Mutating a nanobody against a bacterial AsnC/Lrp protein

The target is a bacterial protein containing the ligand binding domain of the AsnC/Lrp transcription regulators.

Target sequence: MSAKAFVMVKVEPAATRKVVEQLKKLSGAVVYEVLGPYDIVLDIEADTQKDLTAVLRNSVRTQVGVTVSVTCICF

Starting nanobody, numbered sequentially along the chain: QVQLQESGGGLVQPGGSLRLSCAASGSIYKINVMGWYRQDPGKGRELVALIDDDLNPKYAGSVKGRFTISRDNAKNTVYLEMSSLKPEDTAVYYCNAEQYPSRYIEIYFWGQGTQVTVSS

Modelled complex:
Amino acid sequence: MSAKAFVMVKVEPAATRKVVEQLKKLSGAVVYEVLGPYDIVLDIEADTQKDLTAVLRNSVRTQVGVTVSVTCICF
Amino acid sequence: QVQLQESGGGLVQPGGSLRLSCAASGSIYKINVMGWYRQDPGKGRELVALIDDDLNPKYAGSVKGRFTISRDNAKNTVYLEMSSLKPEDTAVYYCNAEQYPSRYIEIYFWGQGTQVTVSS
Repeated sequence: MSAKAFVMVKVEPAATRKVVEQLKKLSGAVVYEVLGPYDIVLDIEADTQKDLTAVLRNSVRTQVGVTVSVTCICF
Repeated sequence: QVQLQESGGGLVQPGGSLRLSCAASGSIYKINVMGWYRQDPGKGRELVALIDDDLNPKYAGSVKGRFTISRDNAKNTVYLEMSSLKPEDTAVYYCNAEQYPSRYIEIYFWGQGTQVTVSS
């Protein structure tokens, strides 16, 4: 396995269901709705660090309704 | 947590100019990158410009030469000077801040957005 991160995501309350639906479409991602200071936790893998960075930037961090994201990169 | 407050949006004619501002407050960590994204309804947010804490800018090709990003590190405030505005620049503009507290942790914050409308 090449690259992996856990991402904690906070979303506007009205947008949570739509953001979850969009994130579940990502290959290599497991999506958890959680109770806590964040609303969603992603377990996400990609073939390379470059691919992981691209998915995070283009498909996770920029989702409409996301207000904060915290990426914890796995080593 | 960091809070981002945008201002400066509005309605302007083609060829006109606007200046957007975004102030960050509540930061515990250095803000490594600040910037602007924009969004049409039904689409994701697209990069417009970024600026790091050494004041090195990066621009999307569609705005290069027309937009200027700048940053006041003492105030944690980023600005976007927009000139030669086109109808295609119509969007909600979102302020963004990025923090890297360690090599393993990246934190991204978004403002609530300010509308820019370019229309004759």

All structures and binding outcomes here are computed predictions, not measurements.

What does p.Ile105Met do in the nanobody's CDR3 loop? Predicted binding is essentially unchanged, so the starting sequence remains the working design. Isoleucine only grazes target Val70 and Thr71. Methionine rests more fully against Val70, with no evident benefit.

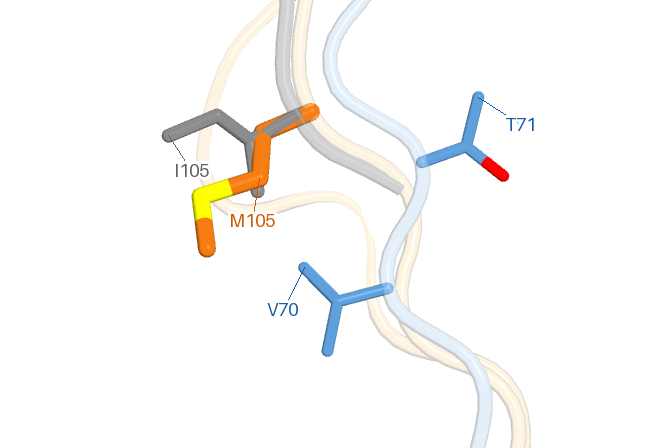
The p.Ile105Met site, with the old side chain gray, the new one orange, and target Val70 and Thr71 blue. Dashes in these pictures mark polar contacts in a single prediction; only those that persist from model to model count as bonds in the text.

How does p.Tyr104Trp fare next door? The prediction is level, and tyrosine stays. Both residues lie against target Phe75 and form a backbone hydrogen bond with target Ile73, so the larger ring finds no new partner.

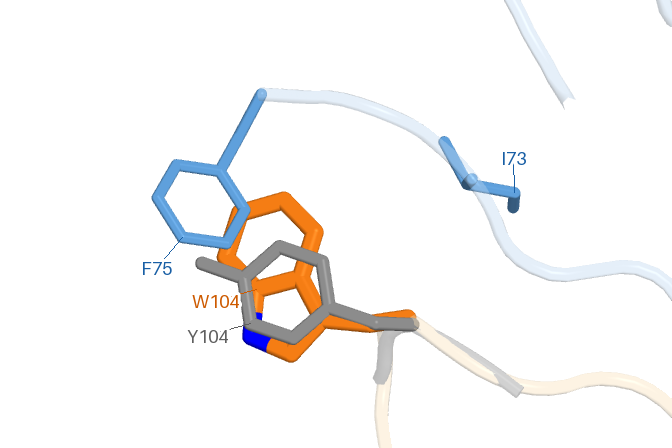
The p.Tyr104Trp site beside target Ile73 and Phe75.

What happens with p.Ile105Pro? It brings a large predicted loss and is dropped. Isoleucine brushed target Val70 and Thr71, but the mutant cannot be reliably placed on the target. Proline may distort the stretch where binder residues 104 and 106 bond to the backbone of a target strand.

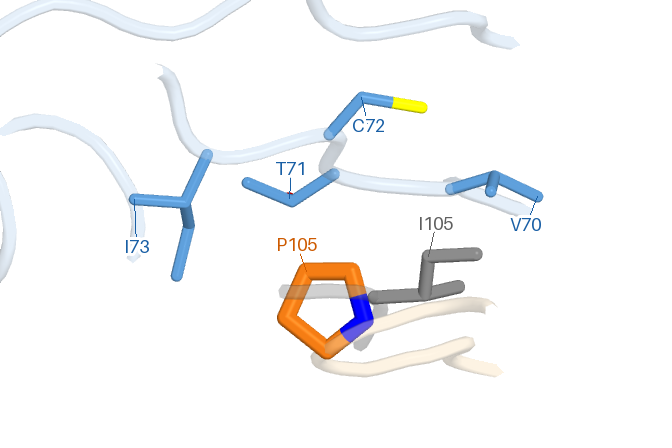
The p.Ile105Pro mutant laid onto the earlier pose, beside target Val70 through Ile73.

What comes of p.Tyr108Asp? A predicted gain makes this the working design. Aspartate gives up tyrosine's hydrogen bond to target Arg61 but still touches it and keeps the backbone bond to target Ser69. Binder Ile105 also settles against target Cys72. A negative charge probably suits the neighborhood of the positive arginine.

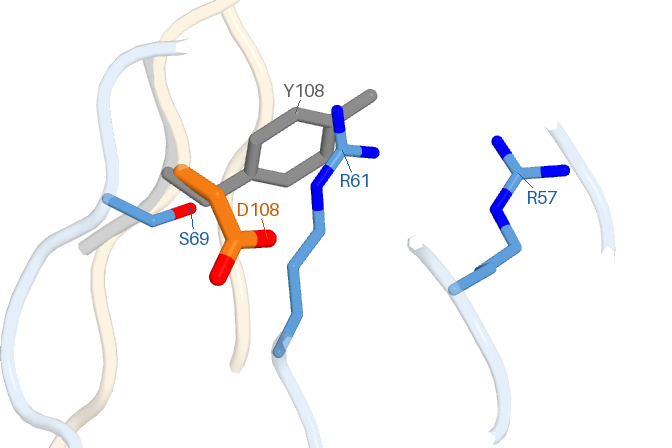
The p.Tyr108Asp site with target Arg57, Arg61 and Ser69.

Does p.Tyr104Phe make a difference? Hardly any is predicted, and it is not kept. Phenylalanine preserves the backbone bond to target Ile73 and the contact with Phe75, and also leans on Ile73. The tyrosine hydroxyl appears dispensable.

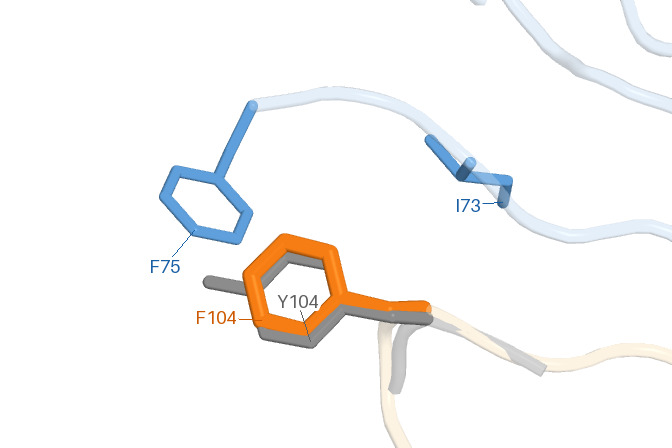
The p.Tyr104Phe site beside target Ile73 and Phe75.

How about p.Tyr104Leu+p.Ile105Phe? The pair gives a predicted loss and is set aside. Leucine still meets target Phe75 and bonds to Ile73, while phenylalanine reaches target Val70 as well as Cys72. These contacts do not explain the loss, and neither mutation can be blamed alone.

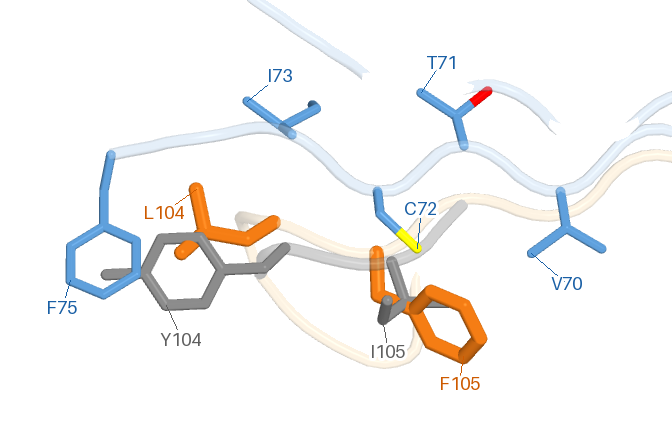
The p.Tyr104Leu+p.Ile105Phe sites with target Val70 through Ile73 and Phe75.

What follows from p.Glu98Gln+p.Ile105Asp? The predicted loss is large, so neither is kept. Binder Glu98 had a salt bridge to target Arg57, whereas glutamine merely skims Arg61. Aspartate loosens the contact with target Cys72, and binder Tyr37 and Trp110 lose their packing against target Thr62. The missing bridge, a charge at a fairly nonpolar spot, or both could be responsible.

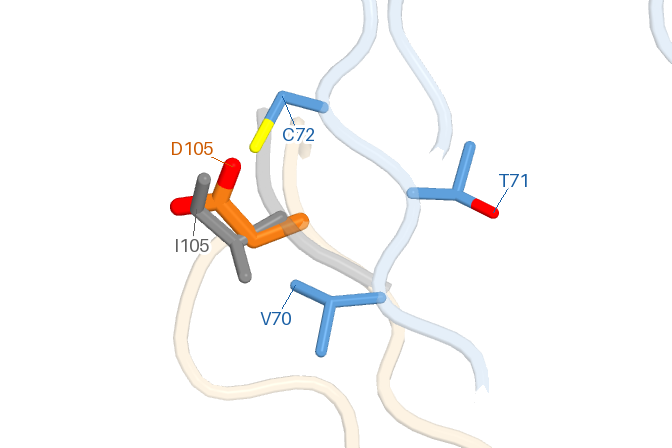
The p.Ile105Asp site with target Val70, Thr71 and Cys72.

Does p.Phe109Tyr change anything? Predicted binding holds steady, and phenylalanine remains. Either ring sits against target Val68. A backbone hydrogen bond appears between binder Arg45 and target Thr62, without a clear benefit.

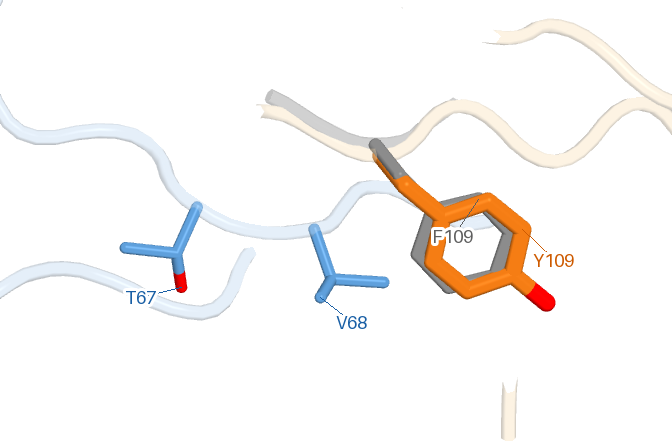
The p.Phe109Tyr site beside target Thr67 and Val68.

What is the effect of p.Leu50Thr+p.Ile107Thr? A large predicted loss rules the pair out. Leu50, in CDR2, had only a glancing contact with target Arg57, while Ile107 rested on target Val70. The mutant yields no dependable model of the complex. A more polar neighbor for Val70 may be costly, though the change at 50 could matter too.

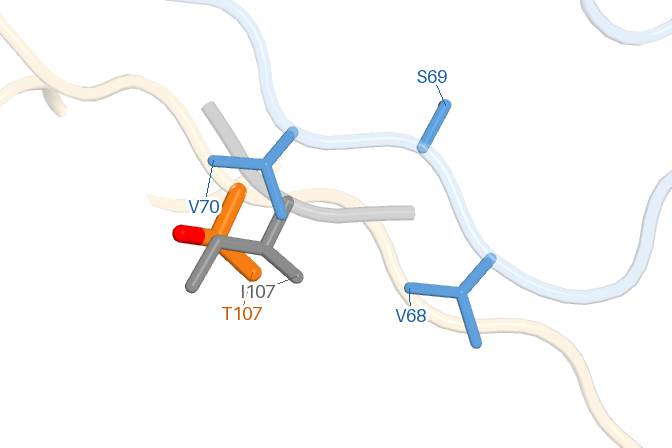
The p.Ile107Thr site with target Val68, Ser69 and Val70.

Where does p.Ile105Val+p.Glu106Trp lead? It yields a predicted gain, and both mutations join the working design. Valine gives up target Cys72 and only brushes Val70 and Thr71. Tryptophan keeps the backbone bond to target Thr71 and trades glutamate's salt bridge with Arg61 for packing against target Thr53, Leu56, Thr71 and Ile73. Arg61 now hydrogen bonds to binder Tyr37 and Asn96. Covering a largely hydrophobic patch is a plausible explanation, but neither mutation is tested alone.

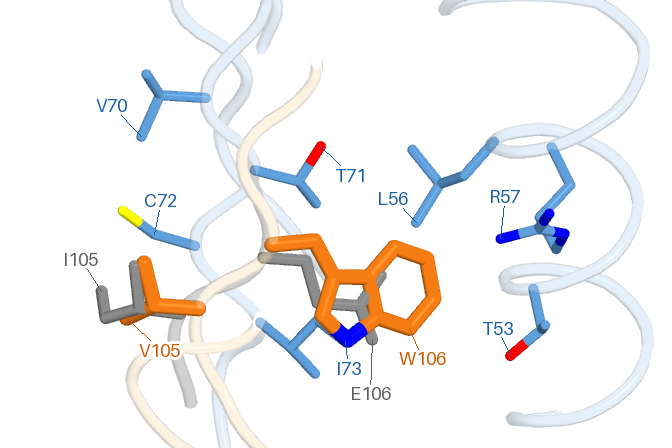
The p.Ile105Val+p.Glu106Trp sites with target Thr53, Leu56, Arg57 and Val70 through Ile73.

How does p.Tyr104Lys+p.Asp108Glu compare? It shows a large predicted loss and is discarded. Lysine retains tyrosine's contacts. Binder Asp108 by now forms a salt bridge with target Arg61, which glutamate preserves, but a hydrogen bond to target Ser69 disappears, leaving the backbone pairing. Binder Tyr37 and Trp110 also slip off target Thr62. The longer acid may fit poorly, or lysine may be unsuited to its nonpolar neighbors.

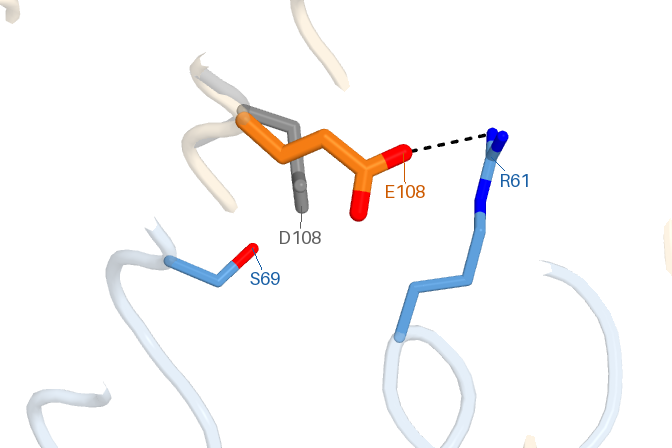
The p.Asp108Glu site with target Arg61 and Ser69.

What about p.Phe109Arg? The result is a large predicted loss, so phenylalanine stays. Arginine still touches target Val68, but binder Tyr37 loses its hydrogen bond to target Arg61, and framework contacts with target Thr62 and Val64 fall away. Since tyrosine was tolerated, this spot seems to prefer an uncharged ring.

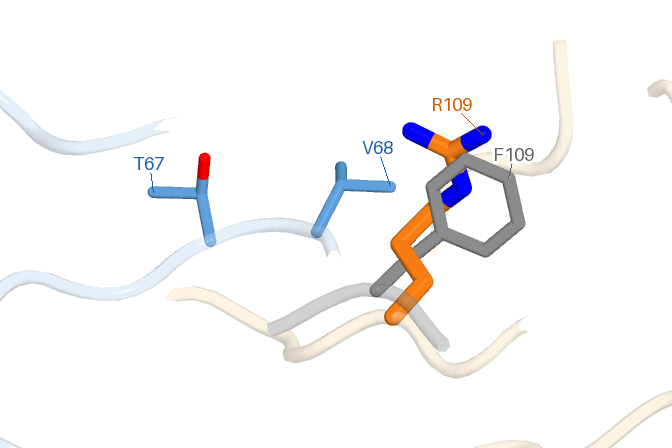
The p.Phe109Arg site beside target Thr67 and Val68.

What does p.Tyr104Ser bring? It brings a predicted loss and is not adopted. Serine holds on to target Ile73, backbone bond included, but cannot reach Phe75. That suggests the aromatic residues at this position are useful for covering Phe75.

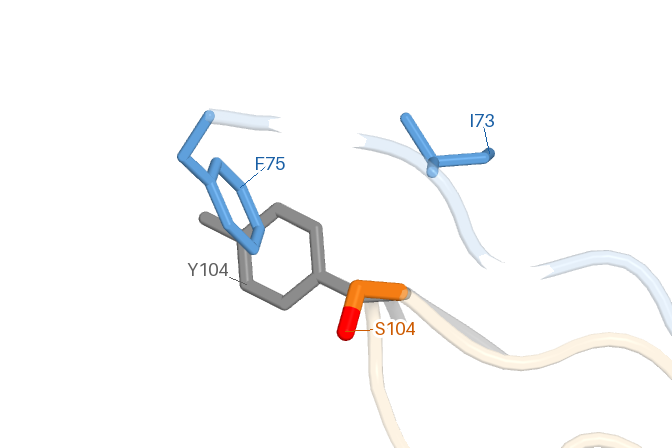
The p.Tyr104Ser site beside target Ile73 and Phe75.

How does p.Asn96Phe turn out? It is a predicted gain and enters the working design. Asparagine's hydrogen bond to target Arg61 gives way to ring packing, and binder Tyr37 also closes against that arginine. Aromatic rings pair well with arginine's flat, charged end, which may outweigh losses such as the salt bridge from binder Glu98 to target Arg57.

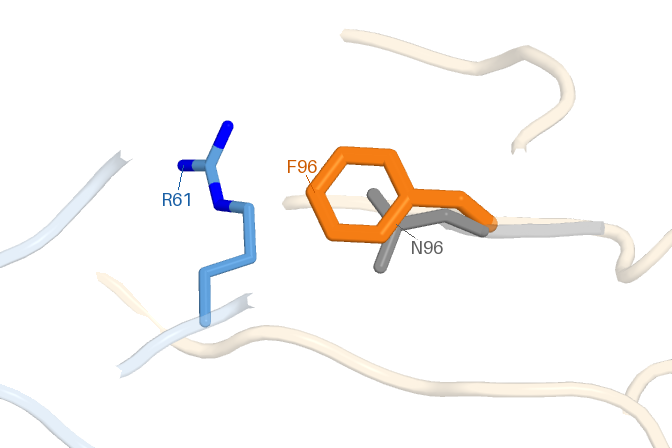
The p.Asn96Phe site beside target Arg61.

What if p.Asp108Tyr restores the original residue? A large predicted loss follows, and aspartate is retained. Tyrosine lies against target Arg61 and keeps the backbone bond to Ser69, but the salt bridge is gone, and binder Arg45 lets go of target Thr62. This supports the idea that a short acid suits the position.

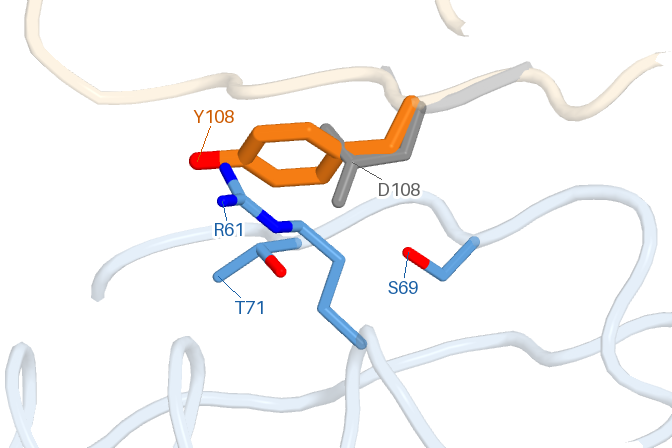
The p.Asp108Tyr site with target Arg61, Ser69 and Thr71.

Does p.Ile107Val matter? The prediction scarcely moves, and isoleucine stays. Both branched, nonpolar side chains meet target Val70, so the extra carbon seems unnecessary.

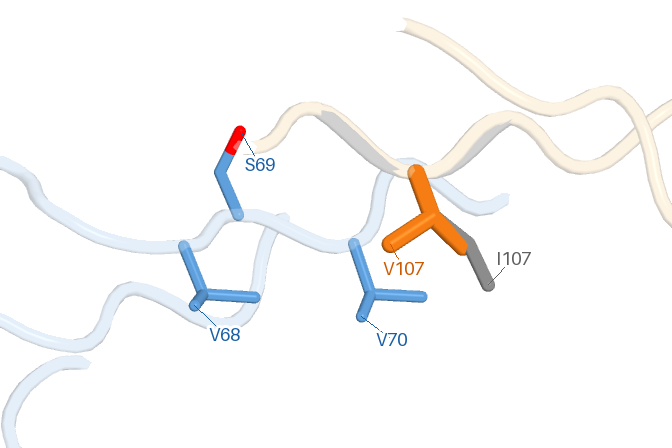
The p.Ile107Val site with target Val68, Ser69 and Val70.

How does p.Tyr104Phe behave in the current working design? It is again neutral in the prediction and is not carried forward. Either ring contacts target Ile73 and Phe75, with the backbone bond to Ile73 intact.

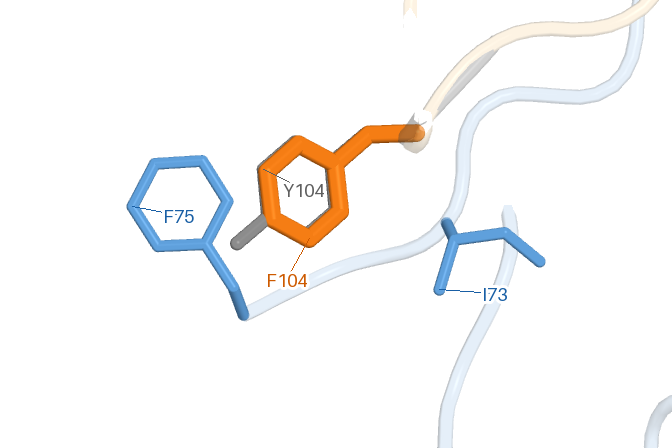
The p.Tyr104Phe site with target Ile73 and Phe75.

What does p.Trp106Pro do? It causes a large predicted loss, so tryptophan remains. Tryptophan covered target Leu56, Thr71 and Ile73, while the mutant has no trustworthy bound arrangement. Proline lacks both the broad ring and a backbone NH, so it probably sacrifices that packing and disrupts the hydrogen bonding to Thr71.

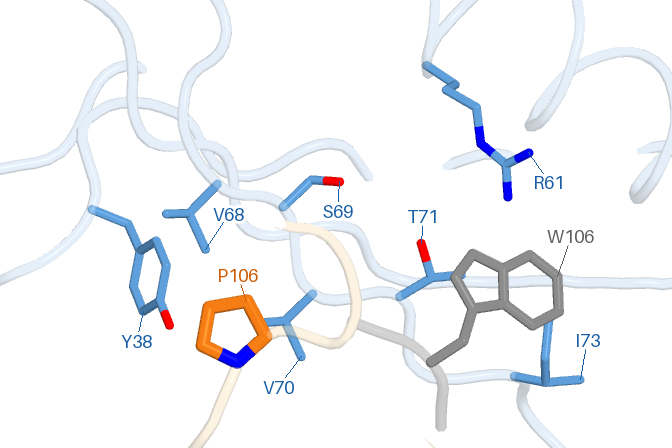
The p.Trp106Pro mutant laid onto the earlier pose, with target residues including Arg61, Thr71 and Ile73.

The best design overall is p.Asn96Phe+p.Ile105Val+p.Glu106Trp+p.Tyr108Asp, a large predicted gain over the start, with a confidently modelled interface.

Its sequence: QVQLQESGGGLVQPGGSLRLSCAASGSIYKINVMGWYRQDPGKGRELVALIDDDLNPKYAGSVKGRFTISRDNAKNTVYLEMSSLKPEDTAVYYCFAEQYPSRYVWIDFWGQGTQVTVSS

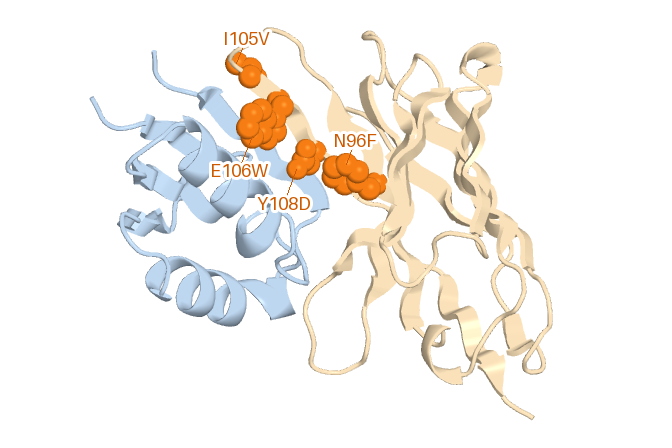
The final complex, with the target pale blue, the binder pale orange and the mutated side chains as orange spheres.

The predictions favor a binder that runs alongside the target's strand, pairing the backbones of binder residues 104, 106, 108 and 110 with target Ile73, Thr71, Ser69 and Thr67. Along it, they prefer an aromatic ring at 104 for target Phe75, isoleucine or valine at 107 for target Val70, and phenylalanine or tyrosine at 109 for target Val68. Tryptophan at 106 reaches the patch around target Leu56 and is favored together with valine at 105.

The other focus is target Arg61, where the models favor aspartate at binder position 108 and phenylalanine at 96. Binder Glu98, Tyr37 and Trp110 complete this surround of acids and rings, while framework Gln39 and Arg45 meet target Val64 and Thr62. The predictions argue against proline at 105 or 106, serine at 104, tyrosine at 108 and arginine at 109. Leucine or lysine at 104, aspartate at 105, threonine at 107 and glutamate at 108 also warrant caution, though each is seen only alongside another mutation.